# Antibody recognition of the protein Q0ATU2

The target was the protein with UniProt accession Q0ATU2: MLDKKARIRTSREYRNVFEKGKRLSGRFLIIYYVENALDNNRFGFITNKKIGMAVIRNRIKRQLRAIVREYQGQVKNKHDIVLVARAGIGKSSFEGMEKDYIAIMKKAGLFARNANKID

The starting antibody Fv, numbered sequentially along each chain, was: VH: QVQLVQSGAEVKKPGASVKVSCKASGYTFTSYDINWVRQATGQGLEWMGWMNPDSGSTGYAQKFQGRVTMTRNTSISTAYMELSSLRSEDTAVYYCARDLGYDSGEFYFDYWGQGTTVTVSS VL: QSVLTQPPSVSAAPGQKVTISCSGSSSNIGSNYVSWYQQLPGTAPKLLIYDNNKRPSGIPDRFSGSKSGTSATLGITGLQTGDEADYYCGTWDSSLSAGYVFGGGTKLTVL

Backbone model:
Amino acid sequence: MLDKKARIRTSREYRNVFEKGKRLSGRFLIIYYVENALDNNRFGFITNKKIGMAVIRNRIKRQLRAIVREYQGQVKNKHDIVLVARAGIGKSSFEGMEKDYIAIMKKAGLFARNANKID
Amino acid sequence: QVQLVQSGAEVKKPGASVKVSCKASGYTFTSYDINWVRQATGQGLEWMGWMNPDSGSTGYAQKFQGRVTMTRNTSISTAYMELSSLRSEDTAVYYCARDLGYDSGEFYFDYWGQGTTVTVSS
Amino acid sequence: QSVLTQPPSVSAAPGQKVTISCSGSSSNIGSNYVSWYQQLPGTAPKLLIYDNNKRPSGIPDRFSGSKSGTSATLGITGLQTGDEADYYCGTWDSSLSAGYVFGGGTKLTVL
Repeated sequence: MLDKKARIRTSREYRNVFEKGKRLSGRFLIIYYVENALDNNRFGFITNKKIGMAVIRNRIKRQLRAIVREYQGQVKNKHDIVLVARAGIGKSSFEGMEKDYIAIMKKAGLFARNANKID
Repeated sequence: QVQLVQSGAEVKKPGASVKVSCKASGYTFTSYDINWVRQATGQGLEWMGWMNPDSGSTGYAQKFQGRVTMTRNTSISTAYMELSSLRSEDTAVYYCARDLGYDSGEFYFDYWGQGTTVTVSS
Repeated sequence: QSVLTQPPSVSAAPGQKVTISCSGSSSNIGSNYVSWYQQLPGTAPKLLIYDNNKRPSGIPDRFSGSKSGTSATLGITGLQTGDEADYYCGTWDSSLSAGYVFGGGTKLTVL
């Protein structure tokens, strides 16, 4: 589970990322990201109602949080990052979401050198 | 059948710009990034950057930052690479290539265009 | 100067084996999977190996790849005259301005 200080929590914080940040789309995910003024990263997760019922949306959020936690030690600090689930994500596997996340984060330049899973 | 078909050869003077097109077919154009790679005569492959057709986002190699612009028109499944302030050193064959990174988490180019020769001479 | 170092050329007789090395660093080969591309004379490059050692459909098993540490190797057995080409390794590099990098290329001559 992500630490409380590593979470984007307020509407203002989310709005800042969407308004000021860069956007990059993969197969299942869209990320928005912007530098912050903190010493750490913060992550936010969005699933809209078009993805499915609340049970499905909550499962996807849990899976995305697990992926982010697994790689968080490899993410360059001082970024606010919002992961937005695309409509087709309900048909993906955990592995498919993970590969998509890795590719997106590499292209965004957000992974540090020697990016490996954290056990 | 995946195909990437590029525009024809170009001859340019130094200081001009060139815009090469790459028309994709046989797959969902917005699902995979297009990369541009060039090769001067008798030289190796040089990666120029990637372009995400869905968002229009790009990432350019530092060498080309400020001179290259990569764009697309999703309605005709076509990617474009424009290189400005041309010099004789920009004489090369320019390729577009599809990357499968979003499927694998690793980057490689499974289909390539036929190449577009750009000659820069006075 | 290429980020990934390959020998400029290799040669061998038909039926023999060659290997082509690709040397990089921890920010590229050490952290990312390697691909290999074949470029026949006058043609566009073609994907030969991906994910270090996997072959796309249509690539015969006499082409092989491996990776150890910050180095990768392309192996070709049963050489044929049609294998005369330039061979490039490529991978993602996570240093400075993250991006893709190629080796300088290796010209294979089949004598």

All structures and binding effects here were computed, and only experiments could confirm them.

## The light-chain loops and CDR-H2

The first candidate combined light-chain S27->Q and W92->Q, and was far inferior to the starting design by the score. The serine had rested against target R113, and the tryptophan against target K106 and K107. Neither glutamine could be placed reliably. Losing a broad ring beside the lysines' hydrocarbon stems was a plausible cause, although the substitutions were not tested separately. Both were discarded.

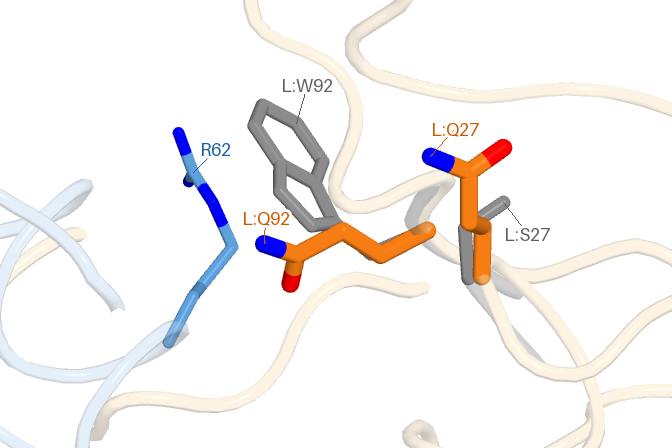
Light-chain W92->Q and S27->Q near target R62, with the starting binder overlaid on the new pose (old side chains gray, new ones orange, target residues blue). Dashes in these pictures mark polar contacts in a single prediction; the description keeps to bonds found in a majority of the models.

Heavy-chain S57->D with light-chain S94->T outperformed the starting design in silico. In CDR-H2, S57 had hydrogen-bonded to the backbone of target R23. The aspartate instead formed a salt bridge with that arginine, lay against target L24 and hydrogen-bonded to the backbone of target S25. In CDR-L3, threonine turned a glancing contact into a hydrogen bond with the backbone of target A112. Either gain may have outweighed the lost packing between heavy-chain Y102 and target I104. This candidate became the parent, the design on which further substitutions were made.

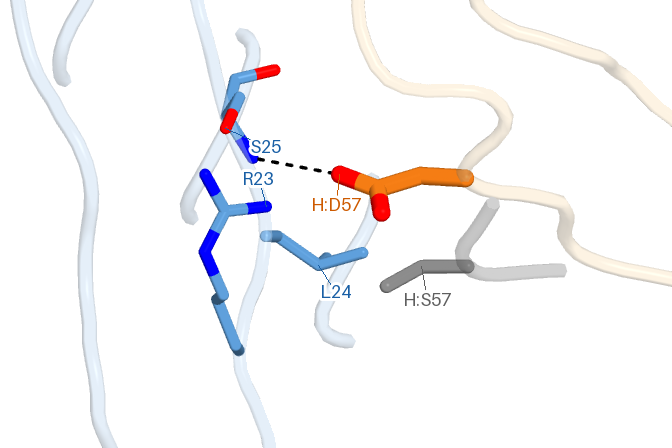
Heavy-chain S57->D with target R23, L24 and S25.

## Around target R27 and A112

With heavy-chain Y32->W and light-chain T94->S, the modelled interaction got weaker, and the parent was kept. The larger ring lay against target R27, which tyrosine had only grazed. However, neighbouring heavy-chain S31 lost its backbone hydrogen bond to that arginine, and light-chain position 94 lost its bond to target A112. The added packing apparently did not repay these losses.

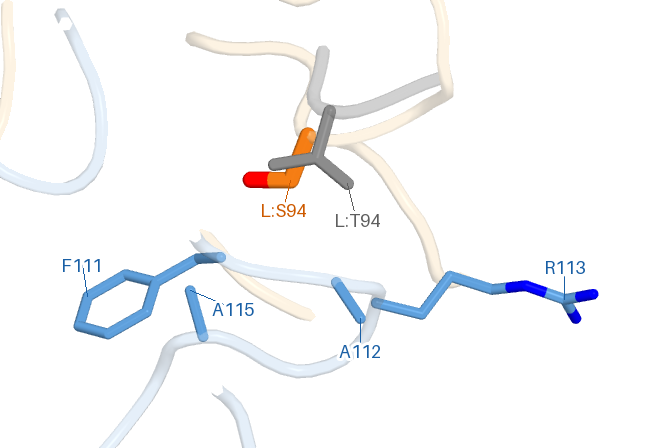
Light-chain T94->S with target F111, A112, R113 and A115.

Pairing heavy-chain Y102->F with light-chain T94->S was predicted to be very harmful, and neither was retained. Y102 had lain across target G26, R27 and A103, while T94 had bonded to target A112. The candidate yielded no dependable binding geometry. Since other candidates carrying T94->S fared much better, suspicion fell on the missing tyrosine hydroxyl, though the parent's contacts did not show why it should matter.

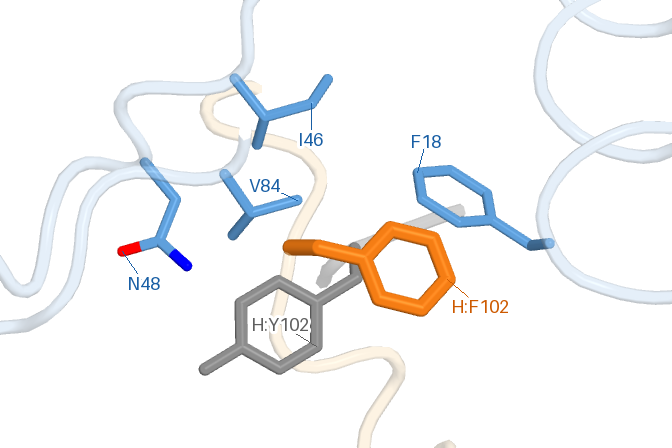
Heavy-chain Y102->F near target F18, I46, N48 and V84, with the parent overlaid on the new pose.

A candidate carrying heavy-chain L100->V and light-chain S31->Y and T94->D underperformed greatly in silico and was dropped. In the parent, L100 had made no lasting target contact, light-chain S31 had rested on target N114, and T94 had bonded to target A112. The new complex was too uncertain to trace the decline to any one substitution.

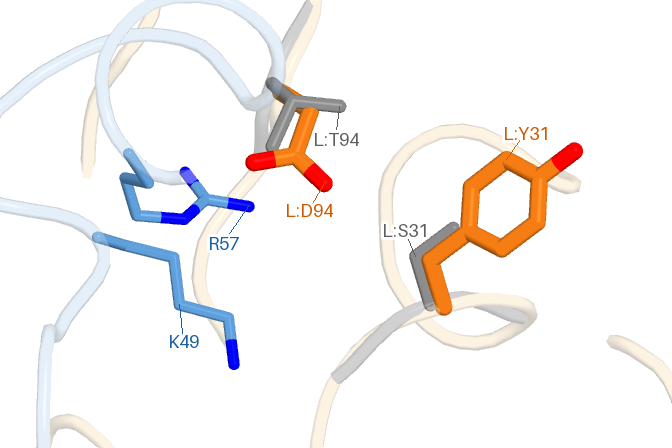
Light-chain T94->D and S31->Y near target K49 and R57, with the parent overlaid on the new pose.

Light-chain S27->D, Y33->M and T94->E were together predicted to be harmless but no help, so the parent stood. The aspartate brushed target A112, where serine had made no regular contact. Methionine gave up the tyrosine's packing against target K117 and I118 and only skimmed N116. Glutamate lay along target F111 and A112 and bonded to the backbone of R113 instead of A112. Elsewhere, heavy-chain S104 gained a backbone hydrogen bond to target K99 and light-chain S31 met target R113, while heavy-chain Y102 lost its packing with target R27. Gains and losses seemed to cancel.

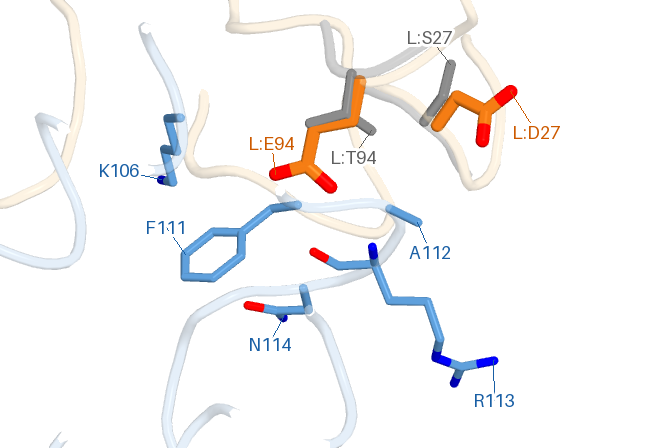
Light-chain T94->E and S27->D with target K106 and F111 through N114.

## CDR-H3 and the light-chain rim

Heavy-chain S104->Y with light-chain T94->S was slightly inferior by the score and was set aside. Tyrosine, like serine before it, scarcely reached target K99. Its extra bulk thus seemed to offer nothing in exchange for the threonine's hydrogen bond to target A112.

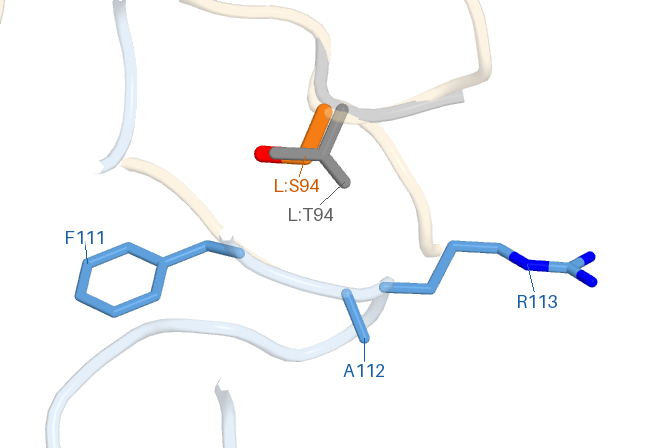
Light-chain T94->S with target F111, A112 and R113.

When heavy-chain L100->S and Y108->F were joined with light-chain S31->A and T94->S, the modelled interaction got slightly stronger, and all four entered the parent. Neither heavy-chain position consistently touched the target before or after. Packing at light-chain position 31 shifted from target N114 to R113, and position 94 again lost its hydrogen bond. These contacts did not explain the gain, but the bond to target A112 was evidently dispensable in this combination.

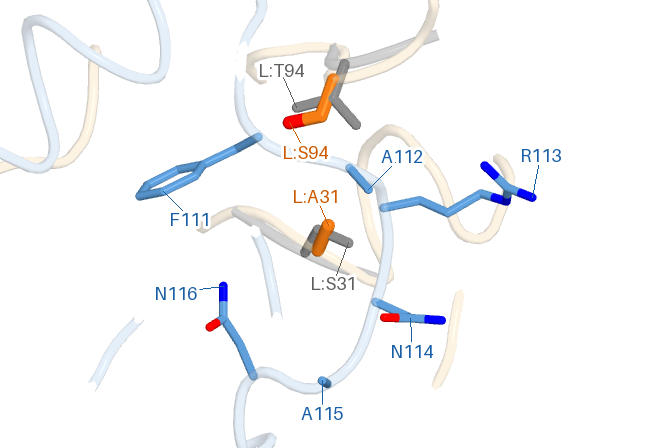
Light-chain S31->A and T94->S with target F111 through N116.

Heavy-chain S100->V plus light-chain A31->Y and N32->D performed about as well as the new parent in silico and did not replace it. Valine, like serine, had no stable target contact. The tyrosine hydrogen-bonded to target Q74 and lay against Q74, A112 and R113, while the aspartate converted a hydrogen bond with target K106 into a salt bridge. Light-chain S26 also engaged target R113. Meanwhile, heavy-chain F107 lost its packing against target A103 and K106, which may have offset the richer contacts at the rim.

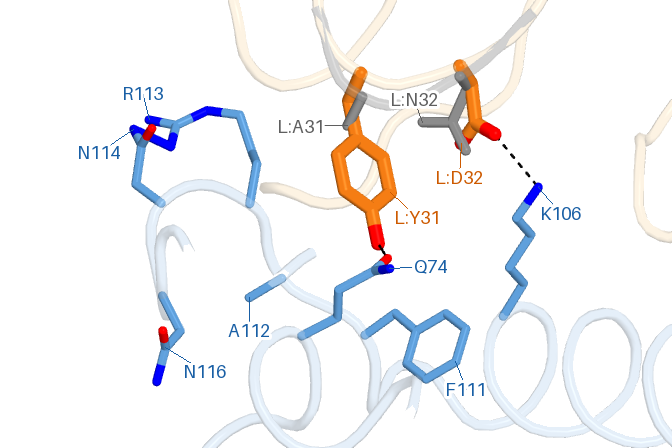
Light-chain A31->Y and N32->D with target residues including Q74, K106, A112 and R113.

## The target's arginines and K106

On its own, heavy-chain S55->E left the modelled interaction essentially unchanged and was not adopted. Serine had made only faint contact with target R23 and S25, whereas glutamate formed salt bridges with R23 and R86 and rested against S25 and R86. New hydrogen bonds appeared elsewhere, but heavy-chain D57 lost its own salt bridge to target R23. The neighbouring acids probably competed for that arginine.

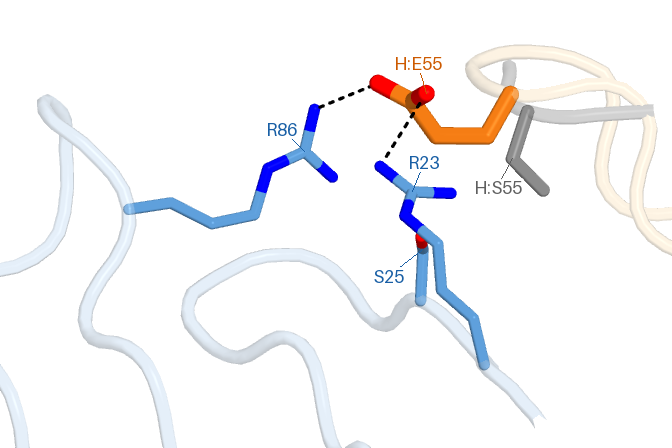
Heavy-chain S55->E with target R23, S25 and R86.

The combination of heavy-chain S31->G and E106->T with light-chain N32->D was predicted to be helpful and became the parent. Glycine preserved the backbone hydrogen bond to target R27, which required no side chain. Target K106 changed partners: its salt bridge passed from heavy-chain E106 to light-chain D32, leaving the new threonine hardly in contact. N32->D had brought no net gain in the earlier candidate that retained E106, so one well-placed acid may have suited this lysine better than two. The accompanying substitutions left that interpretation unproven.

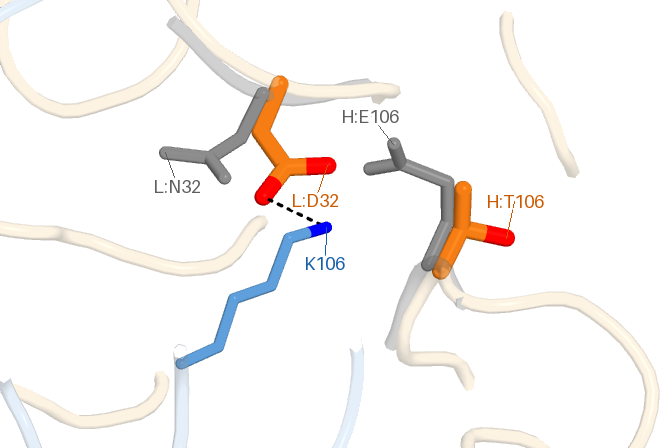
Light-chain N32->D and heavy-chain E106->T with target K106.

Heavy-chain G31->S, S100->V and F108->Y slightly underperformed in silico, leaving the parent in place. Position 31 kept its backbone bond to target R27, and the other two still lacked persistent target contacts. Nothing in those contacts accounted for the small decline.

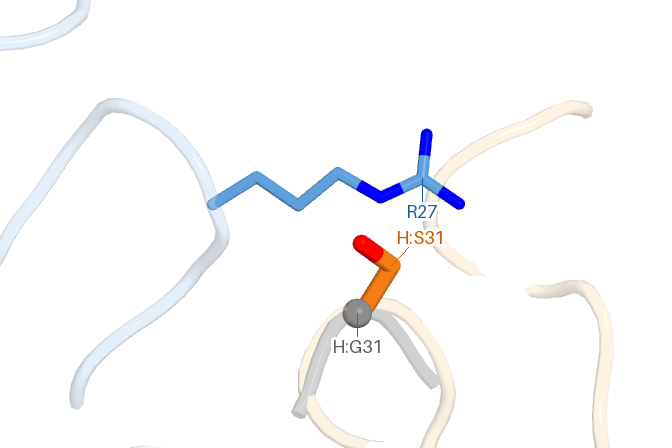
Heavy-chain G31->S with target R27.

## Packing beside target N114, L24 and K107

Heavy-chain F108->Y with light-chain A31->N was level with the parent by the score, and neither was carried forward. Neither ring at position 108 held a contact with the target. Alanine had only brushed target N114, whereas asparagine settled against R113 and N114 and bonded to the latter through its own backbone. Once again, extra contacts along this loop came without a predicted advantage.

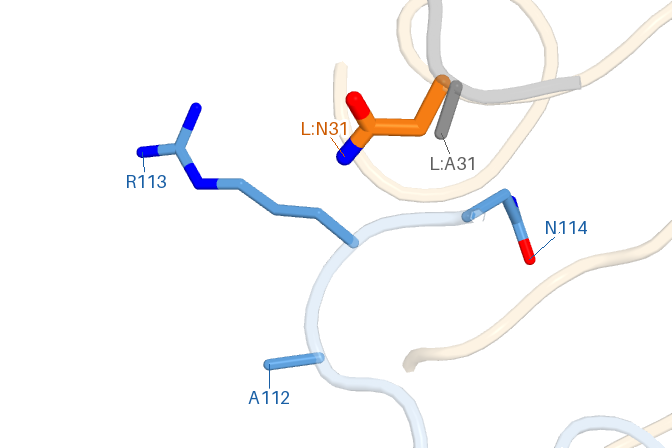
Light-chain A31->N with target A112, R113 and N114.

The single substitution heavy-chain W50->A made the modelled interaction far weaker and was rejected. Tryptophan had spanned target L24 and K107, offering a flat surface to the leucine and to the lysine's stem. Alanine maintained no contact with the target, and the antibody adopted a different pose. The large side chain therefore appeared to help fix the binding orientation.

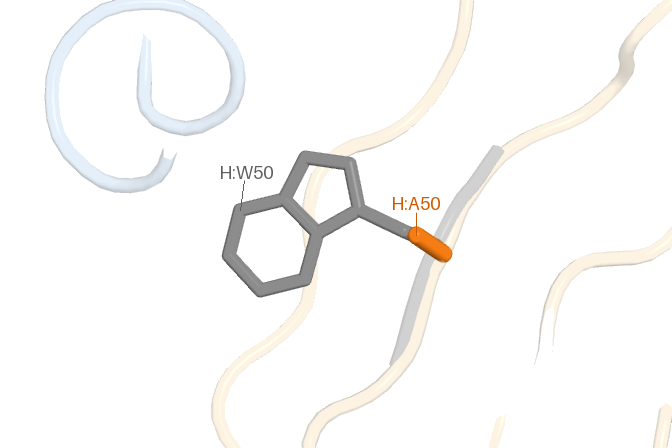
Heavy-chain W50->A, with the parent overlaid on the new pose.

## The interface as a whole

The best design carried heavy-chain S31->G, S57->D, L100->S, E106->T and Y108->F, together with light-chain S31->A and N32->D. It was far superior to the start by the score, and its interface was predicted with confidence.

Its sequence was: VH: QVQLVQSGAEVKKPGASVKVSCKASGYTFTGYDINWVRQATGQGLEWMGWMNPDSGDTGYAQKFQGRVTMTRNTSISTAYMELSSLRSEDTAVYYCARDSGYDSGTFFFDYWGQGTTVTVSS VL: QSVLTQPPSVSAAPGQKVTISCSGSSSNIGADYVSWYQQLPGTAPKLLIYDNNKRPSGIPDRFSGSKSGTSATLGITGLQTGDEADYYCGTWDSSLSAGYVFGGGTKLTVL

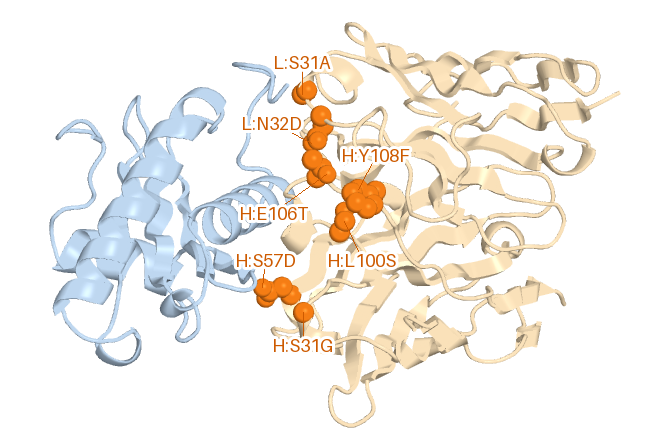
The final complex, with the target pale blue, the binder pale orange and the side chains that differ from the start as orange spheres.

The predictions favored acids matched to the target's basic side chains: heavy-chain D57 with R23, D54 with R86, D103 with R27, and D33 and D99 with K107, plus light-chain D32 with K106. Aromatic residues supplied the packing. Heavy-chain W50 covered target L24 and K107, heavy-chain Y102 and F107 met around target A103, and light-chain W92 lay against target K106 and K107. Of these positions, only W50 was tested alone. Hydrogen bonds from heavy-chain N52 and the backbones of G31 and G105 completed the interface.

The modelled results argued against shrinking or altering those aromatic side chains, or gaining rim contacts at their expense. They showed no benefit from crowding another acid around target R23, and little from larger side chains beside the target's F111 to N114 loop, where small residues at light-chain positions 31 and 94 sufficed.